The target was a TlpA family protein disulfide reductase from Streptomyces.

Target sequence: MKEGERPPAPDFSGTTLEGRTVHLSDYRGEVVVVNAWASWCGPCRIEAPELKKIQQRWKSRGLQVLGIDHDNNRADALAFQHDHHLGYPSLHDPSGRQALKLPHGLVNPQSLPFTIVVDEDGRIAAAQMGAVTATALRKAVTPLLRAAGKTPAAS

Starting nanobody, numbered sequentially along the chain: QVQLQESGGGLVQAGGSLRLSCAASGHTPYINAYGWFRQAPGKEREFVGAIRLFGSRTSYADSVKDRFTISRDNAKNTVYLEMNNLKPEDTAVYYCAAMEFAFMSHEGPDLYDYWGQGTQVTVSS

Structure prediction before any mutation:
């Protein structure tokens, strides 16, 4: 793999937990933080407030968080989304099929959580297996927001 | 927080070998990649090599390729730098670094979140 080469992200697509149709390509021009989670996942619960902070700080300033929910039971996923006040959409993906579309070698798609940072051109710039912090997310997205001509929110 | 501690540095004759260790402690489950950097007196910190933990994928600077090998021991949270056929120009303080997000770019020191204190390697002619 070439240093710094960014593979295209799959066009994650489907129905959100609320029933709306969403495509990753709908967010072209923005930096997208794609987060795979499930309600039964302990580390997913730990990271949820960190993702919320990032979405609240940069929503409408060039950044969008998009969840991919791995729950088999949609009601459990909706309860989690409500109870943790997630302010971003999540695709419902009980089969895990969205994660299987990722290029090999980035993350283990059968392990939750993971996070993919997608640049304004729809290319994968970074990946993390395991829970994220708002600090690590901010470091990952800030250069991409600047390259896209966005002004990051004050810390 | 993550703490990194390098060890294994020392004085070695040209053509010799050394193995450096980087022991990680703290919130290590958040780490997705490790890097090795070095800094000689009066010079900028320079990339030596990196390992992505998923798949154990390694990469190296051209100057050390085929002489240096990065490996890891998952059970001990330890990353190694095996240095063979050492040259006087390899003399430097060697730093271990770790990143939470595994960026597609891995050679820039600014990409790394945590740094060790460094260990001195001196190669005499």
């Amino acid at each position: 793999m070439k240093e710094g080469e960014r593979p295209p992200a799959p066009d994650f697509s489907g129905t959100t937990l609320e029933g709306r149709t969403v495509h990753l390509s709908d967010y072209r021009g923005e930096v997208v933080v794609v987060n795979a989670w499930a309600s039964w996942c302990g580390p997913c619960r730990i990271e949820a407030p960190e993702l919320k902070k990032i979405q609240q700080r940069w929503k409408s300033r060039g950044l969008q968080v998009l969840g991919i929910d791995h729950d088999n039971n949609r009601a459990d996923a909706l309860a989690f989304q409500h109870d943790h006040h997630l302010g971003y959409p999540s695709l419902h993906d009980p089969s895990g099929r969205q994660a299987l579309k990722l290029p090999h070698g980035l993350v283990n798609p059968q392990s939750l959580p993971f996070t993919i940072v997608v640049d304004e051109d729809g290319r994968i710039a970074a990946a993390q297996m395991g829970a994220v912090t708002a600090t690590a997310l901010r470091k990952a997205v800030t250069p991409l927001l600047r390259a896209a001509g966005k002004t990051p929110a004050a810390s | 927080q993550v703490q990194l501690q390098e060890s294994g540095g020392g004085l070695v004759q040209a053509g010799g070998s050394l193995r450096l260790s980087c022991a990680a402690s703290g919130h290590t489950p958040y780490i997705n990649a490790y890097g090795w950097f070095r800094q000689a007196p009066g010079k900028e910190r320079e990339f030596v090599g990196a390992i992505r933990l998923f798949g154990s994928r390694t990469s190296y600077a051209d100057s050390v390729k085929d002489r240096f090998t990065i490996s890891r021991d998952n059970a001990k949270n330890t990353v190694y730098l095996e240095m063979n056929n050492l040259k006087p120009e390899d003399t430097a303080v060697y730093y271990c670094a770790a990143m939470e997000f595994a960026f597609m770019s891995h050679e820039g020191p600014d990409l790394y979140d945590y740094w060790g204190q460094g260990t001195q390697v001196t190669v005499s002619s």

Every structure and binding outcome described here was predicted by computation, not measured.

## Variant 1: S105D

In the starting design, the initial reference, CDR3 residue S105 grazed target E3 and G4. With S105D, predicted affinity was essentially unchanged, and the reference stood. The aspartate formed a salt bridge with target R6, but binder H106 and E107 lost their backbone hydrogen bonds to target E3, perhaps cancelling the gain.

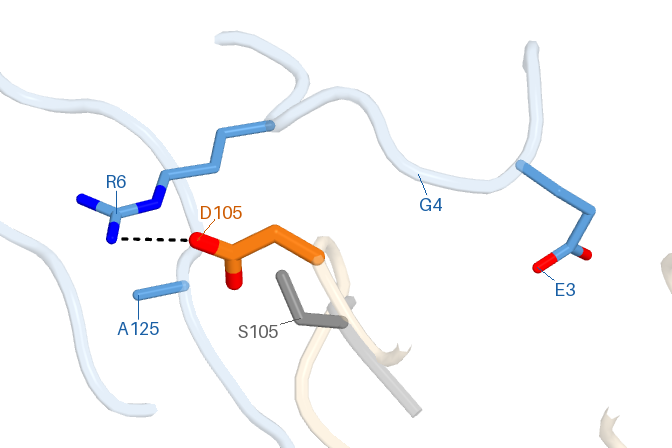
S105D beside target E3, G4 and R6, with the old side chain gray, the new one orange and target residues blue. Each close-up shows one of several predicted models, with close polar atoms joined by dashes; the description keeps to bonds found in a majority of the models.

## Variant 2: E100D, S105M, L111F

These CDR3 changes replaced E100, which lay against target A136, along with S105 and L111, which brushed target E3/G4 and K139 respectively. The modelled interaction became much weaker. M105 rested on target G4, but the shorter D100 scarcely reached A136, F111 found no stable partner, and two backbone hydrogen bonds to target E3 disappeared. These losses may have outweighed the added packing.

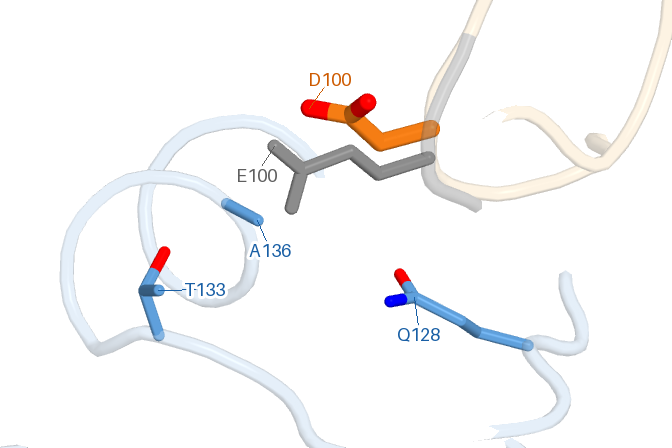
E100D near target Q128, T133 and A136.

## Variant 3: F101M, M104G, H106D, D110S

Binder F101 occupied a largely hydrophobic patch including target V117, V132 and L137, while M104 contacted target residues 4–7, L106 and A125. The backbones of binder H106 and D110 bonded to target E3 and K139. Replacing all four was predicted to be severely damaging, and no reliable complex emerged. Removing two substantial nonpolar contacts was a plausible cause.

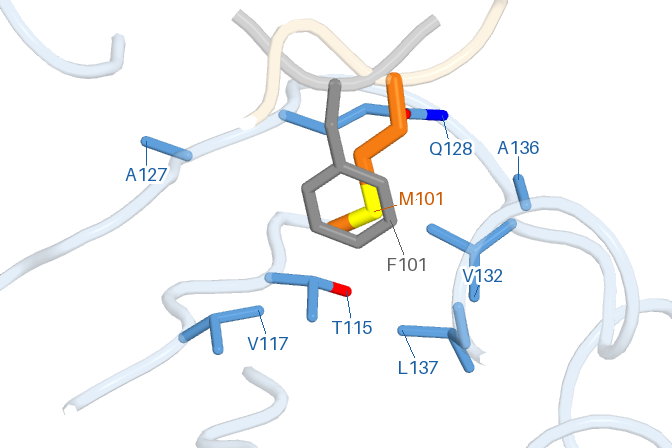
F101M among target V117, V132 and L137.

## Variant 4: R57L, M104W, H106R

CDR2 residue R57, at the fringe of target M1 and G105, changed together with M104 and H106, which held the target's N-terminal loop. This variant came out far behind in the prediction. L57 packed against target G105, and W104 retained most of the methionine's contacts. However, R106 and binder E107 let go of target E3, suggesting that the loop had fitted less well.

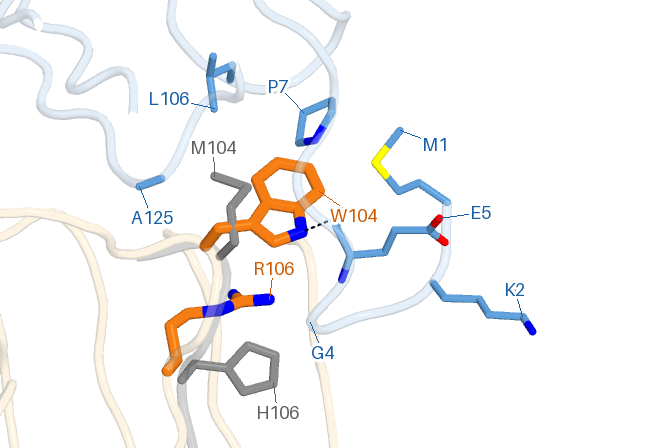
M104W and H106R near target G4, E5, P7 and A125.

## Variant 5: F103Y

CDR3 residue F103 lay across target A126 and A140. Adding a hydroxyl through F103Y raised predicted affinity, and this variant became the reference. The ring kept both contacts, while new hydrogen bonds linked the binder's Y30 backbone to target Q128 and binder E100 to target T133. The benefit may therefore have come from a subtle resettling of the interface.

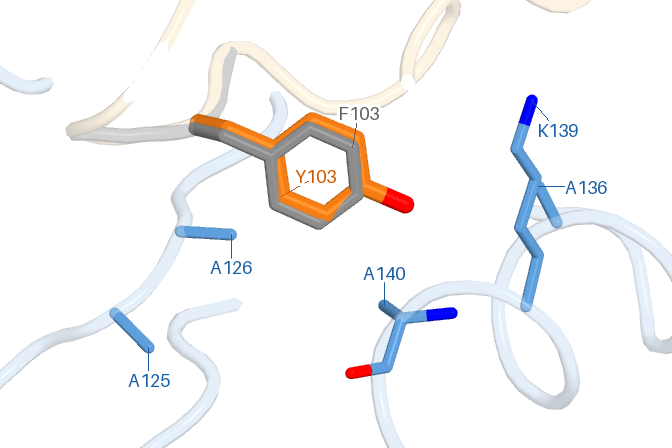
F103Y beside target A126 and A140.

## Variant 6: Y30N, M104P, L111D

CDR1 residue Y30 contacted target Q128, A131 and T133. Binder M104 made backbone hydrogen bonds with target G4 and A125, and the L111 backbone bonded to target K139. By the model, the triple variant was far less likely to bind. It could not be placed reliably, so no contacts were available to distinguish the three changes.

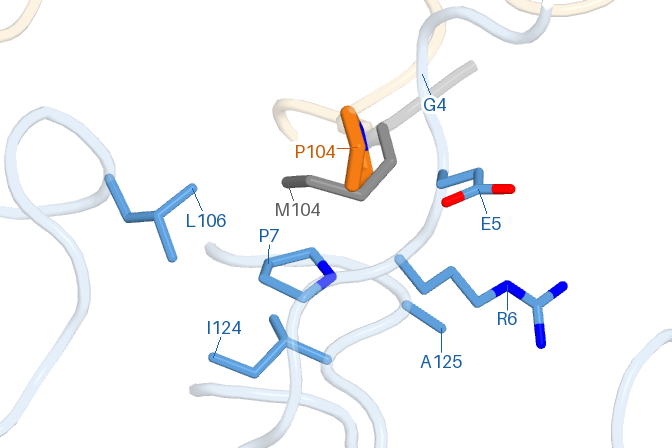
M104P near target G4, R6 and A125.

## Variant 7: Y30F, N32R, M104A, S105G

Binder Y30 rested on target A131 and T133, and N32 lay against target Q128 and M129, bonding to the latter's backbone. M104 and, marginally, S105 met the target's N-terminal loop. Predicted affinity fell sharply when all four changed, leaving no credible binding mode. Arginine may have been too bulky at position 32, although this was not tested separately.

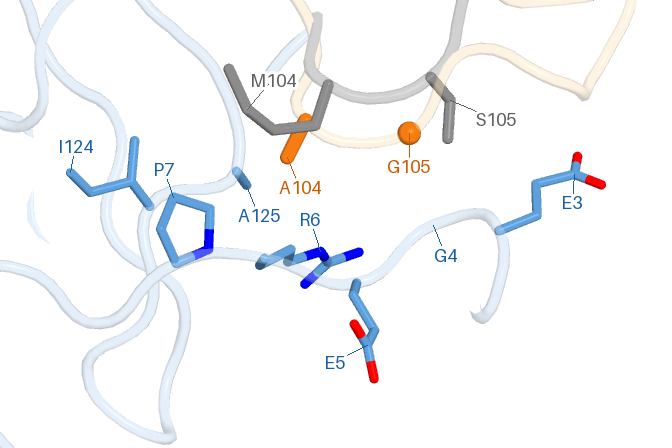
M104A and S105G near target E3, G4 and R6.

## Variant 8: P29S, Y30N, E100N, A102V

In CDR1, P29 skimmed target M129, and Y30 touched target Q128, A131 and T133. In CDR3, E100 contacted target T133 and A136, and A102 paired backbones with target A127. The combination was predicted to be advantageous, and all four changes entered the reference.

N30 settled against target G130 and bonded to the A131 backbone, a suitable arrangement for a small amide. V102 preserved the backbone pairing, possibly helped by valine's preference for extended conformations. S29 and N100 made little contact. No change could be credited individually, but Y30N alone now seemed unlikely to explain variant 6.

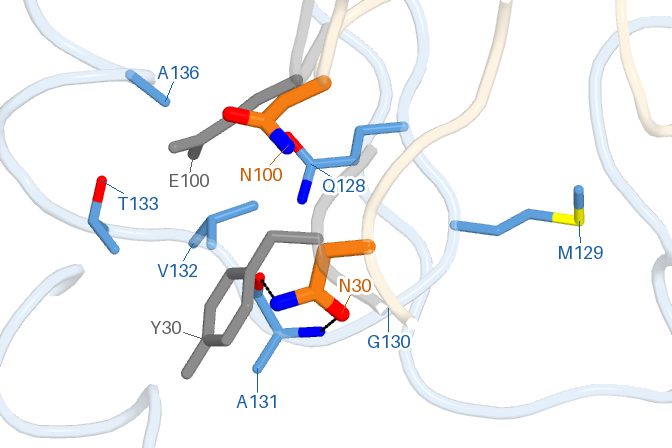
Y30N and E100N near target G130, A131, T133 and A136.

## Variant 9: N32E

This change lengthened and charged the CDR1 residue that met target Q128 and M129. The modelled interaction weakened greatly. E32 kept the same contacts, including the hydrogen bond to the M129 backbone, so these did not explain the result. Partly burying a carboxylate without a compensating positive charge may have been costly.

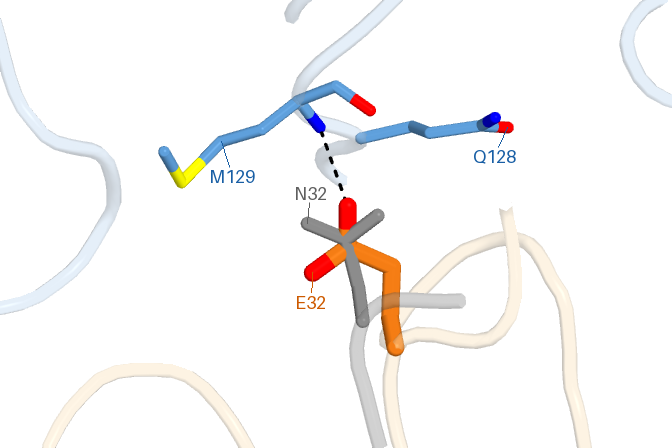
N32E beside target Q128 and M129.

## Variant 10: D110E

CDR3 residue D110 bonded to target K139 through its backbone. D110E was predicted to be tolerated, with no clear gain, and was not retained. The bond persisted, as expected for a contact that did not involve the binder's side chain.

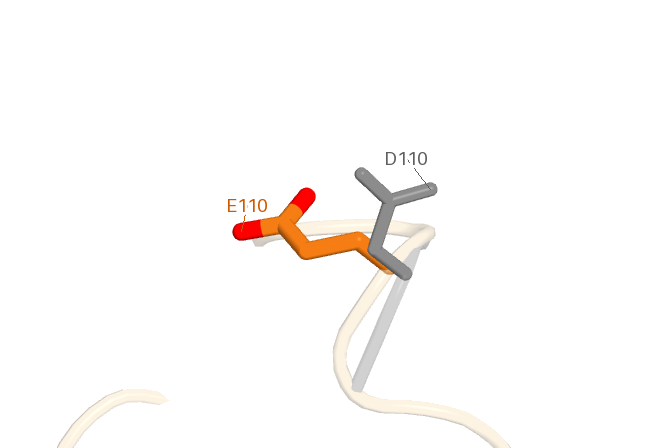
D110E, with no target residue near enough to be drawn.

## Variant 11: Y103L

Leucine replaced the binder tyrosine spanning target A126 and A140. Predicted affinity dropped steeply. L103 reached only A126, and binder L111 lost its backbone bond to target K139. An aromatic ring was probably better able to bridge the strand and helix carrying the two alanines.

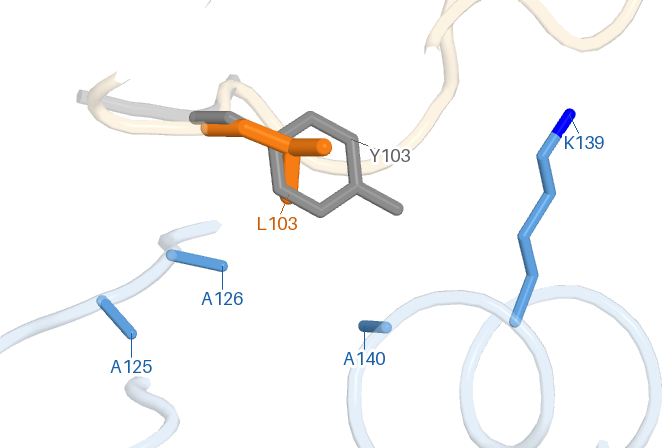
Y103L near target A126 and A140.

## Variant 12: N32Y, F101Y, V102A, H106F

These changes affected binder N32 at target M129, F101 in the hydrophobic patch, V102 alongside target A127, and H106, which bonded to target E3. The variant finished well behind the reference in the prediction, with no dependable placement. V102A merely restored the starting residue, making crowding at position 32 or a buried hydroxyl at 101 likelier causes.

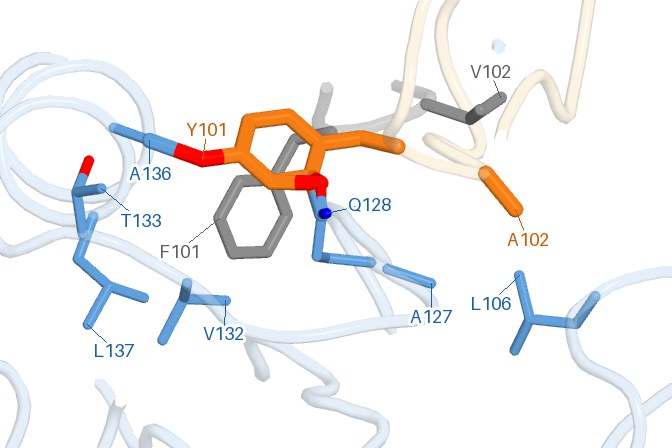
F101Y and V102A near target A127, V132 and L137.

## Variant 13: F54R, Y103Q, Y112V

CDR2 residue F54 lay on target G105, V107, N108 and M129. Binder Y103 covered target A126 and A140, and Y112 grazed target K139. Together, the replacements weakened the modelled interaction. R54 bonded to the target's V107 backbone but left M129, and Q103 lost A140. Although the V112 backbone bonded to target K139, binder M104 and H106 shed contacts with the N-terminal loop. The new hydrogen bonds apparently did not repay the lost packing.

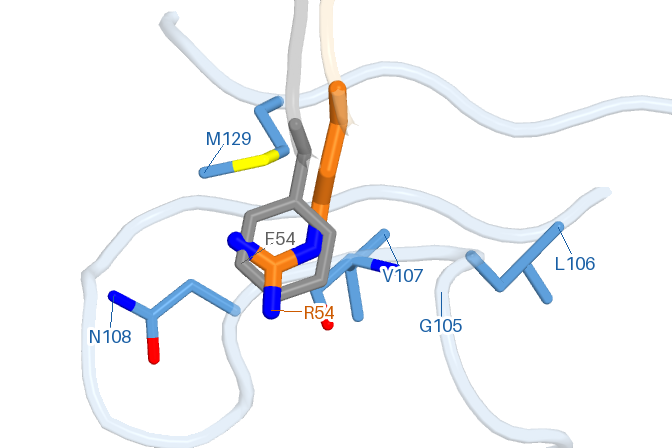
F54R near target G105, V107, N108 and M129.

## Variant 14: Y34M, M104P, S105T

CDR1 residue Y34 had no lasting target contact. Binder M104 packed broadly and paired with the backbones of target G4 and A125, while S105 bonded to target E3. By the model, this variant was more likely to bind, and it became the reference.

M34 remained out of contact, and T105 only brushed target G4. P104 kept the G4 bond and packing on target residues 4–6 but, lacking an amide hydrogen, gave up the A125 bond. Binder V102 gained packing on target A127. With fewer contacts overall, the benefit may have reflected a stiffer CDR3, though proline's contribution was not isolated. In hindsight, L111D became the main suspect in variant 6.

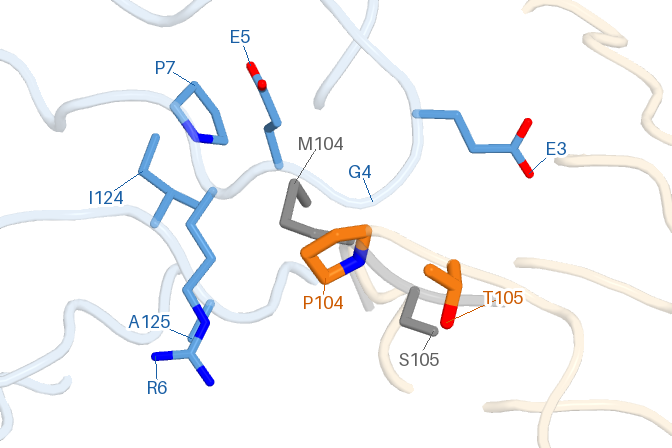
M104P and S105T beside target G4, E5 and R6.

## Variant 15: N30R, R52G, F101Y, D110P

Binder N30 contacted target G130 and A131, and CDR2 residue R52 lightly touched target G105 and L106. F101 filled the hydrophobic patch, and the D110 backbone bonded to target K139. Changing all four was predicted to be highly damaging, and no trustworthy complex formed. As in variant 12, a hydroxyl at 101 may have suited its surroundings poorly, although glycine and proline could also have disturbed the loops.

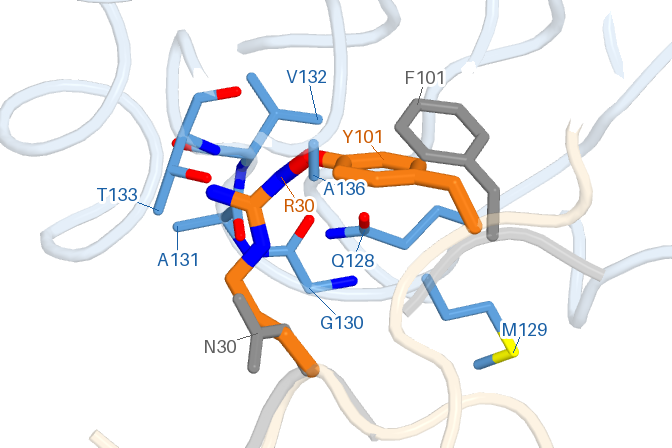
F101Y and N30R, laid onto the earlier design's pose, near target G130, A131, V132 and L137.

## Variant 16: S29N, N100D, F101L, Y103N

Binder S29 skirted target M129 and G130, N100 rested on target A136, and the rings of F101 and Y103 covered the surface around target A126 and A140. Predicted affinity fell heavily with these replacements, and the binding mode was unresolved. Losing both rings probably removed too much central packing.

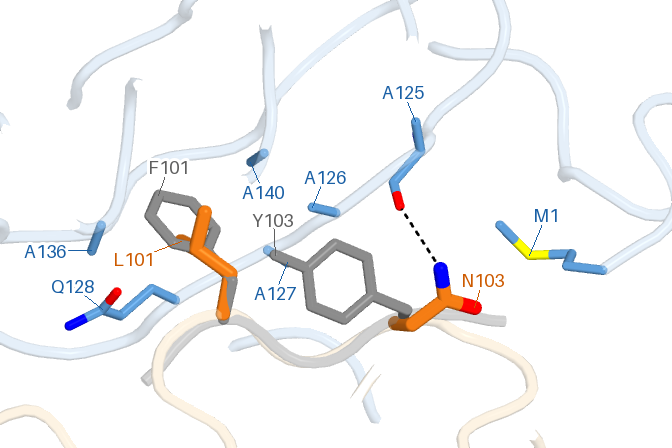
F101L and Y103N near target A126, A136 and A140.

## The resulting design

Variant 14 was the best overall, with a confidently modelled interface and much stronger predicted binding than the start. It carried P29S, Y30N, Y34M, E100N, A102V, F103Y, M104P and S105T.

Final sequence: QVQLQESGGGLVQAGGSLRLSCAASGHTSNINAMGWFRQAPGKEREFVGAIRLFGSRTSYADSVKDRFTISRDNAKNTVYLEMNNLKPEDTAVYYCAAMNFVYPTHEGPDLYDYWGQGTQVTVSS

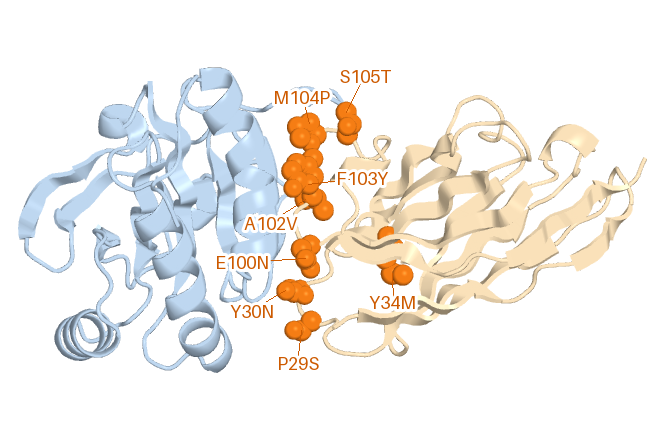
The final complex, with the target pale blue, the binder pale orange and side chains differing from the start as orange spheres.

The predictions favored an aromatic CDR3 core: phenylalanine at 101 against target V117, V132 and L137, and tyrosine at 103 across target A126 and A140. Between them, valine at 102 suited backbone pairing with target A127. Small neutral amides at binder positions 30 and 32 suited the backbone of target A131 and M129, with F54 adding packing on M129. Proline at 104 fitted against target residues 4–6 in the preferred combination. Target K139 was held by the backbone of binder residues 110–112 and a salt bridge from D113.

The clearest changes to avoid, by the model, were glutamate at 32 and leucine at 103, each tested alone. Replacing F101 or placing bulky residues at 32 was also consistently disfavored, though only ever in combination with other changes.